Minibinder substitutions against a lipocalin-family protein

The target is a lipocalin/cytosolic fatty-acid binding domain-containing protein from Knipowitschia caucasica.

Target sequence: MLLVVFLFALTLRFERTEALPCEKLLEPVDDHSEVRGKWFNLATTSNNEVFQGFMNRSLGSWKDITEDGNETVMIRHDNLNGQCVYRVARLTVSKNQVIYNFGKGQSKVQYTCKFIKTKKESVLGFLCDIDLFLQENSVGQFFILLGRTEHLSNKDKKHFEKMVECAGMTNIHYPPNEDMCGEDEE

Starting binder: MNDKEEIFAFLFGEMIFSPDNSEIIEELIKELIELIEELKSKGKSGEEIMDEALKFALEKRKEYKEKEQ

Here is the predicted structure of the unmutated complex.
Amino acid sequence: MLLVVFLFALTLRFERTEALPCEKLLEPVDDHSEVRGKWFNLATTSNNEVFQGFMNRSLGSWKDITEDGNETVMIRHDNLNGQCVYRVARLTVSKNQVIYNFGKGQSKVQYTCKFIKTKKESVLGFLCDIDLFLQENSVGQFFILLGRTEHLSNKDKKHFEKMVECAGMTNIHYPPNEDMCGEDEE
Amino acid sequence: MNDKEEIFAFLFGEMIFSPDNSEIIEELIKELIELIEELKSKGKSGEEIMDEALKFALEKRKEYKEKEQ
């Protein structure tokens, strides 16, 4: 009787090393207060050729995330081929999503995004669906790994690779992040 | 008919401009579509088109910023 219980406990112990399911690897952040502040783009991927091509030309990117009432405000800084570009995005919070609309009338793009947990508070996923309202269809997704510093550890890189696989994407771009734009630089 | 070009132009416009620049974005989209179609007719590769489109969009942004001042 006791030997059988002991053997059962041993088998449970050895079986606990299973890989995390994709639902856990893509678990959204519920408390968006955790996403405020400065974040560097450590890695990017997309299944949309235009987005992937554009992001592949970024030498370094960072954003500052703040709140303004019911909106999340992202001030984005990109070094595109040696030219610093400053942009502001206002995203509406809806449950565990942030929604960004670009354009007016019949020329609209919408991003529907979630912040995705990792094992660290200093590293955060940002996964967005891309829709064109003019055609009312999905044109793909992008997935960005954000870090509090410019450095991407090998452990975090491998973790993001699993997250990206779960999201159904493949090619990951790692910006060099060697020449970051300043807060007032443009 | 030119859905790929429109997707290209809208995403490029978003990547370069903020939402508050809607008039400039619409003008940029039209000009980018024309540029992309011209480059395709000349047999340019997808990478060459991306480079020229990015260069054009960054130049257009600079022009807009100068007018704001």

Every structure and outcome here is a computational prediction, and none comes from an assay.

The first step makes Gly13Val and Ser22Gln in the binder and comes out ahead in the prediction. In helix 1, valine rests against target Phe102, which glycine only grazed. In helix 2, glutamine keeps serine's contact with target Lys104, reaches Gly103 and hydrogen-bonds to the Lys104 backbone. Either gain could outweigh the contacts lost elsewhere, including that between binder Phe12 and target Phe54. Both substitutions carry forward.

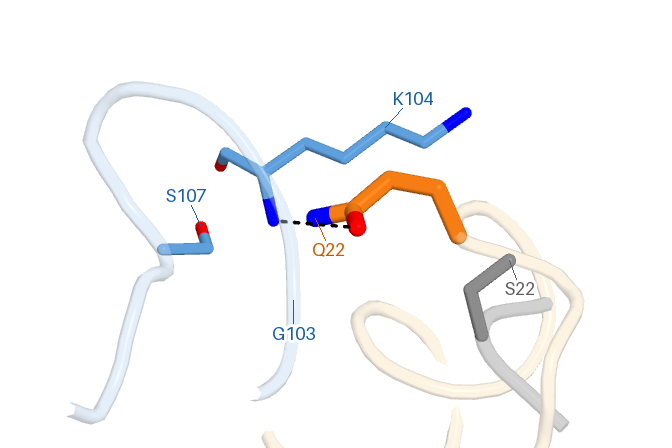
Ser22Gln beside target Gly103, Lys104 and Ser107, with the old side chain gray, the new one orange and target residues blue. Throughout, dashed lines are the polar contacts of just the one model drawn; the text counts only contacts that most of the models share.

With Phe8Leu and Asp51Gln, predicted affinity is much lower than for the best design so far. Leucine keeps the contact with target Val50, but neutral glutamine in helix 3 gives up aspartate's salt bridge to target Arg57. The lost charge is a plausible cause, though the smaller side chain at position 8 may also matter. Neither is kept.

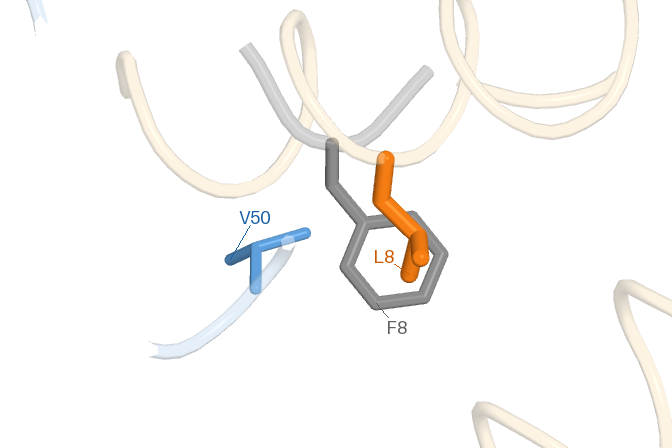
Phe8Leu beside target Val50.

Ile25Gln with Asp51Glu also comes out far behind in the prediction and is dropped. Glutamate preserves the salt bridge to target Arg57 and adds a hydrogen bond to Asn81. Glutamine, however, loses isoleucine's contact with target Phe102, and binder Val13 leaves that ring too. Lost nonpolar cover on Phe102 may explain the result, although position 51 might also need aspartate's shorter reach.

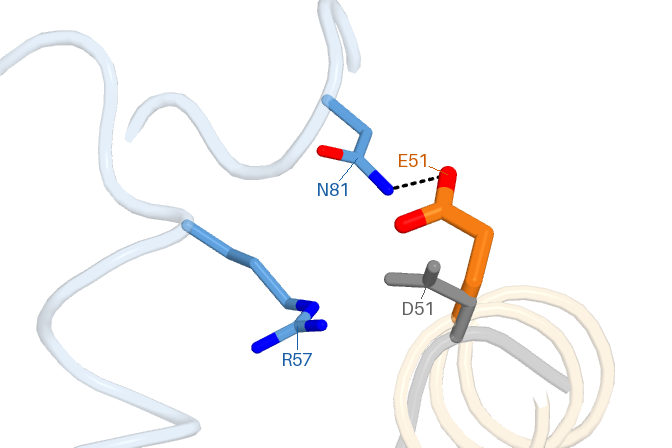
Asp51Glu with target Arg57 and Asn81.

The next step, Ile16Leu and Met50Phe, is superior by the score. At the end of helix 1, leucine retains target Phe54 and adds Val85. In helix 3, phenylalanine keeps methionine's contacts with target Val50, Gly53 and Arg57 and also meets Phe54, as binder Phe12 now does again. Fuller burial of this exposed ring probably helps, but neither substitution can be credited alone. Both join the best design so far.

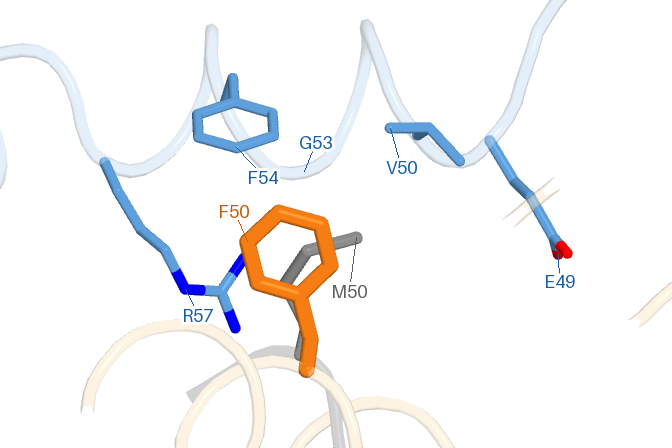
Met50Phe among target Glu49, Val50, Gly53, Phe54 and Arg57.

Phe12Tyr and Gln22Pro together are far inferior by the score and are discarded. Tyrosine touches target Val50 instead of Phe54. Proline stays against target Lys104 but loses Gly103, and it has no polar side chain to offer the backbone there. Binder Glu14 also loses its salt bridge and backbone hydrogen bond to target Arg87, so the cost may be spread across several sites.

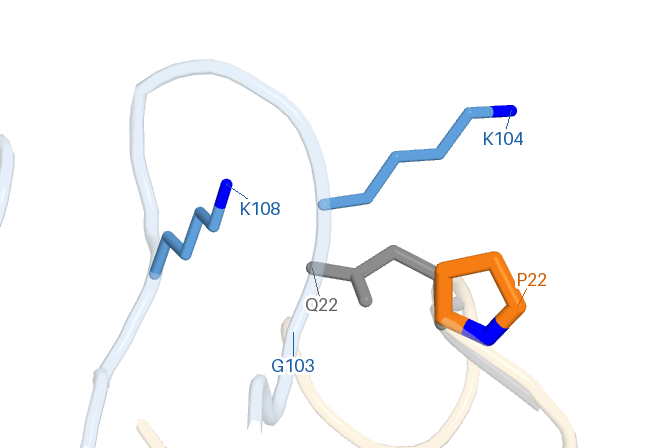
Gln22Pro near target Gly103, Lys104 and Lys108.

Met15Gln with Phe17Leu leaves predicted affinity about the same. Glutamine lies against target Phe51 and Phe54 as methionine did, while loop position 17 only brushes target Arg87 and Phe102 with either side chain. The similar contacts fit the similar outcome, and the pair is not adopted.

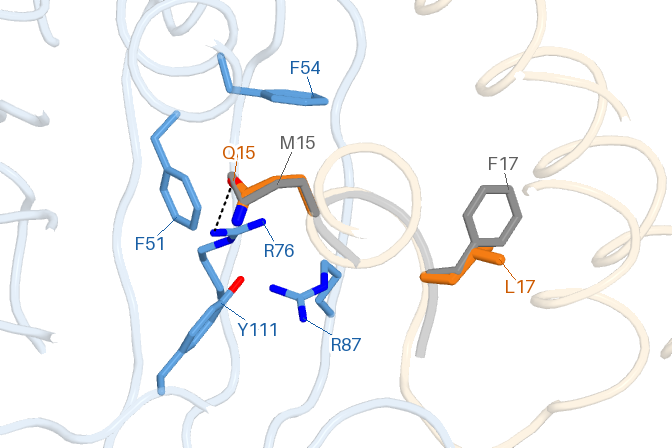
Met15Gln and Phe17Leu near target Phe51, Phe54, Arg76, Arg87 and Tyr111.

Ile7His and Leu11Met, both in helix 1, come out level in the prediction. Histidine keeps target Leu132 but loses Val139. Methionine keeps target Val50 and Val109 and trades Phe51 for Asn48 and Ile130, while binder Glu14 loses its bonds to target Arg87. Gains and losses may cancel, and the best design so far stands.

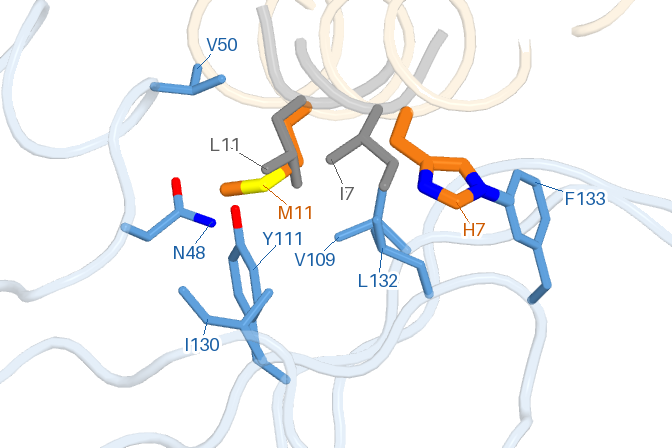
Leu11Met and Ile7His with target Asn48, Val50, Val109, Tyr111, Ile130, Leu132 and Phe133.

Predicted affinity is lower with Phe8His and Arg61Tyr, so neither is retained. Histidine stays on target Val50 and adds a hydrogen bond to Glu49. In helix 3, tyrosine preserves arginine's contact with target Val85 and its hydrogen bond to the Tyr86 backbone, but cannot form the salt bridge to Glu186. That loss, or a more polar ring against target Val50, could account for the decline.

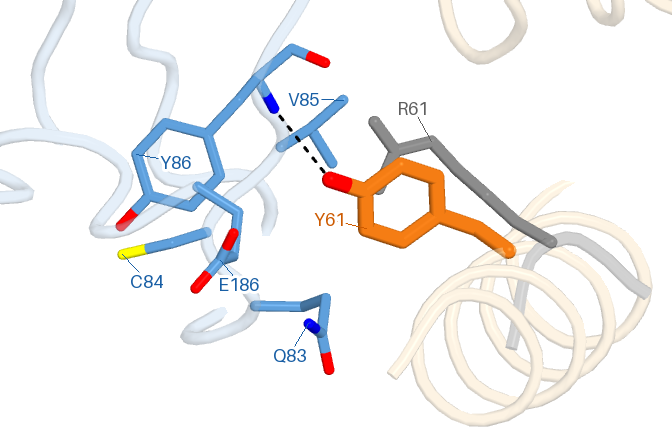
Arg61Tyr beside target Gln83, Cys84, Val85, Tyr86 and Glu186.

A step combining Phe12Lys and Glu47Tyr falls far behind in the prediction and is set aside. The binder shifts on the target: lysine leaves target Phe54 for Phe102 and the Ser107 backbone, and binder Ile7, Phe10 and Leu11 each lose a nonpolar contact. In helix 3, tyrosine touches target Arg57 without glutamate's salt bridge. Adding a charge to the nonpolar face while removing this ion pair probably unsettles the arrangement.

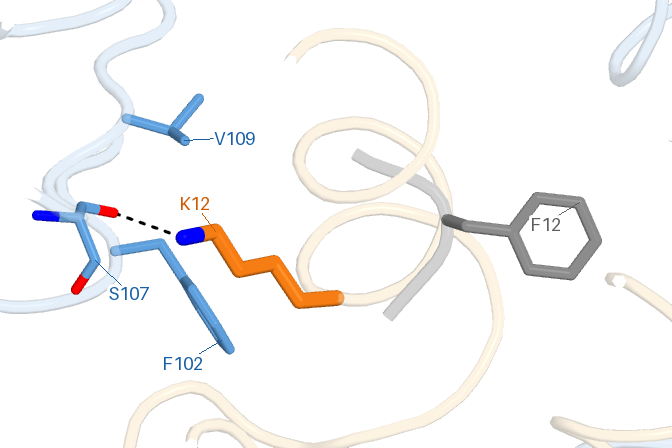
Phe12Lys near target Phe102, Ser107 and Val109, with the old binder laid onto the new pose.

For Phe12Leu with Leu54Ile, predicted affinity is much lower, and both are dropped. Leucine still contacts target Phe54, and isoleucine in helix 3 meets target Leu80, where the original leucine only skimmed Phe54 and Arg57. These contacts do not explain the result. Position 12 may need an unmodified phenyl ring, or the beta-branched isoleucine may suit its helix poorly.

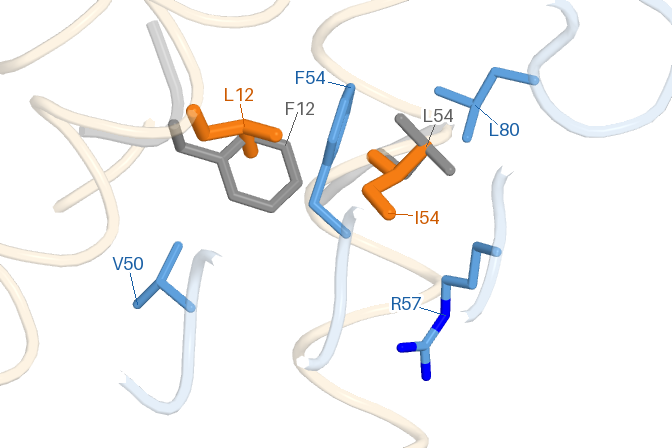
Leu54Ile and Phe12Leu among target Val50, Phe54, Arg57 and Leu80.

Met15Gln, this time with Ser18Asp, comes out ahead in the prediction, and both carry forward. Glutamine keeps the contacts with target Phe51 and Phe54 and now hydrogen-bonds to Arg76. Aspartate in the loop, like serine, makes only glancing contact, though its charge could complement target Arg87 nearby. Met15Gln brought neither these hydrogen bonds nor a gain alongside Phe17Leu, so any benefit appears to depend on the neighboring loop residues.

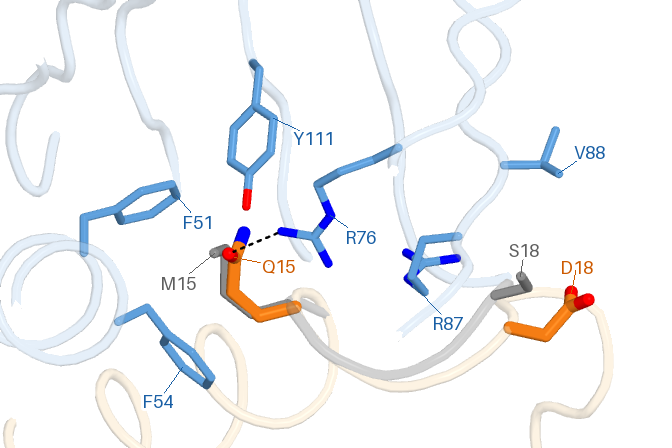
Met15Gln and Ser18Asp near target Phe51, Phe54, Arg76, Arg87, Val88 and Tyr111.

Glu26Asp and Glu47Asp tie with the best design so far by the score and are not kept. Position 26 in helix 2 has no lasting target contact either way. The shorter acid at position 47 still pairs with target Arg57, suggesting that charge matters more than length there.

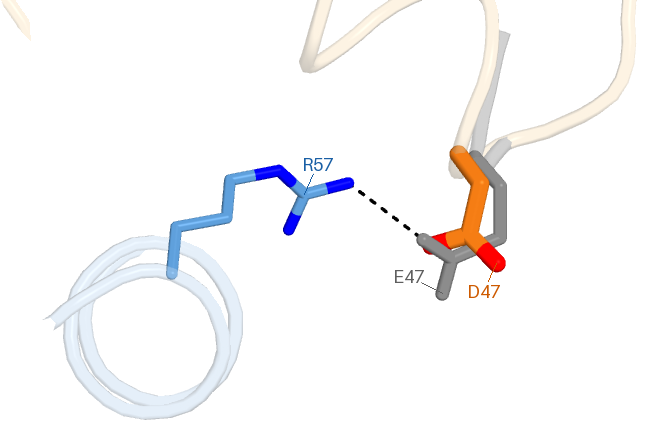
Glu47Asp with target Arg57.

Predicted affinity is essentially unchanged by Glu6Arg and Lys65Ser, which are left out. Arginine gives a previously unengaged helix 1 position a hydrogen bond to target Ser107, while serine in helix 3 forfeits lysine's contact with target Glu186. The effects may be small or may offset each other.

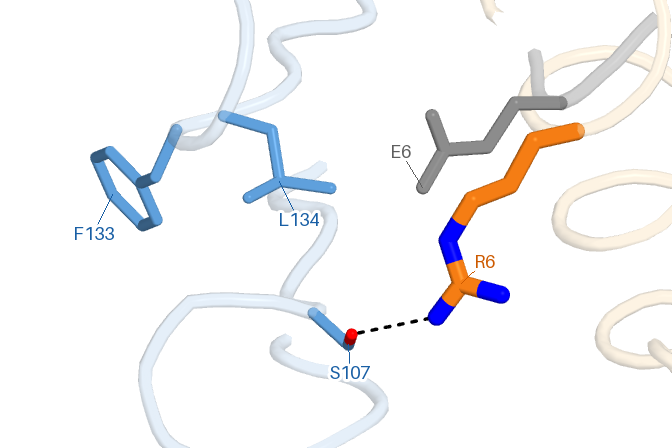
Glu6Arg near target Ser107, Phe133 and Leu134.

Glu6Leu with Glu47Asp comes out even in the prediction and is not adopted. Leucine reaches target Leu134, which glutamate did not, and aspartate again holds the salt bridge to target Arg57. Extra contact from position 6 seems to add little, whether polar or nonpolar.

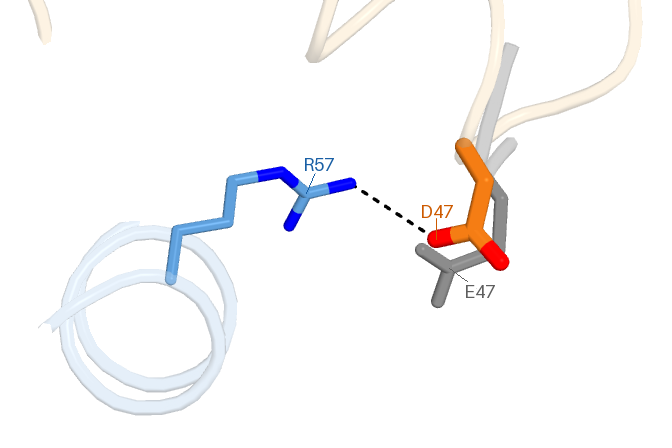
Glu47Asp paired with target Arg57.

The combination of Leu11Met and Arg61Asp is far inferior by the score and is discarded. Methionine keeps target Val50 and Phe51, exchanging Val109 for Asn48, Ile130 and Val139. Aspartate loses arginine's links to target Val85, Tyr86 and Glu186, an acid it could repel, and binder Gln15 loses a hydrogen bond to target Arg76. Since Leu11Met was tolerated in an earlier pairing, the charge reversal is the likelier cause.

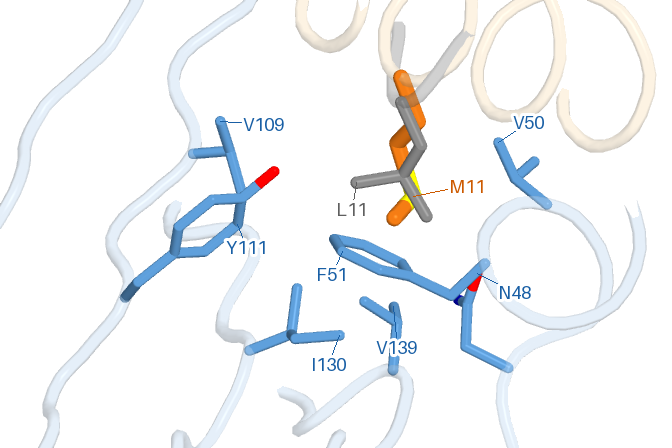
Leu11Met among target Asn48, Val50, Phe51, Val109, Tyr111, Ile130 and Val139.

The best design overall carries Gly13Val, Met15Gln, Ile16Leu, Ser18Asp, Ser22Gln and Met50Phe. It comes out far ahead of the starting binder in the prediction, with a confidently modelled interface.

Final binder: MNDKEEIFAFLFVEQLFDPDNQEIIEELIKELIELIEELKSKGKSGEEIFDEALKFALEKRKEYKEKEQ

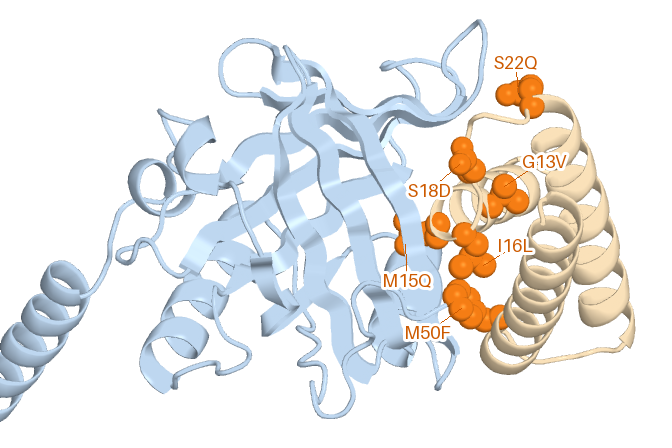
The final complex, with the target pale blue, the binder pale orange and the side chains that differ from the start as orange spheres.

The predictions favor nonpolar cover on two parts of this target, although paired substitutions leave each position's share uncertain. Target Val50, Phe51 and Phe54 suit phenylalanine at binder positions 8, 12 and 50, with leucine at 11 and 16. Target Phe102 suits binder Val13 and Ile25.

Around these patches, the predictions favor matched polar groups: binder Asp51 and either acid at 47 for target Arg57, and binder Arg61 for the target's Tyr86 backbone and Glu186. Binder Gln22 suits the target Lys104 backbone, and binder Gln15, accompanied by Asp18, suits target Arg76. Binder Glu14, never varied, bonds to target Arg87, Tyr100 and Tyr111. Binder positions 6, 26 and 65 appear tolerant. The changes to avoid are those found in the designs predicted to be weaker, chiefly replacing Phe8, Phe12 or Asp51, making position 25 polar, putting proline at 22, and removing the charge at 47 or 61.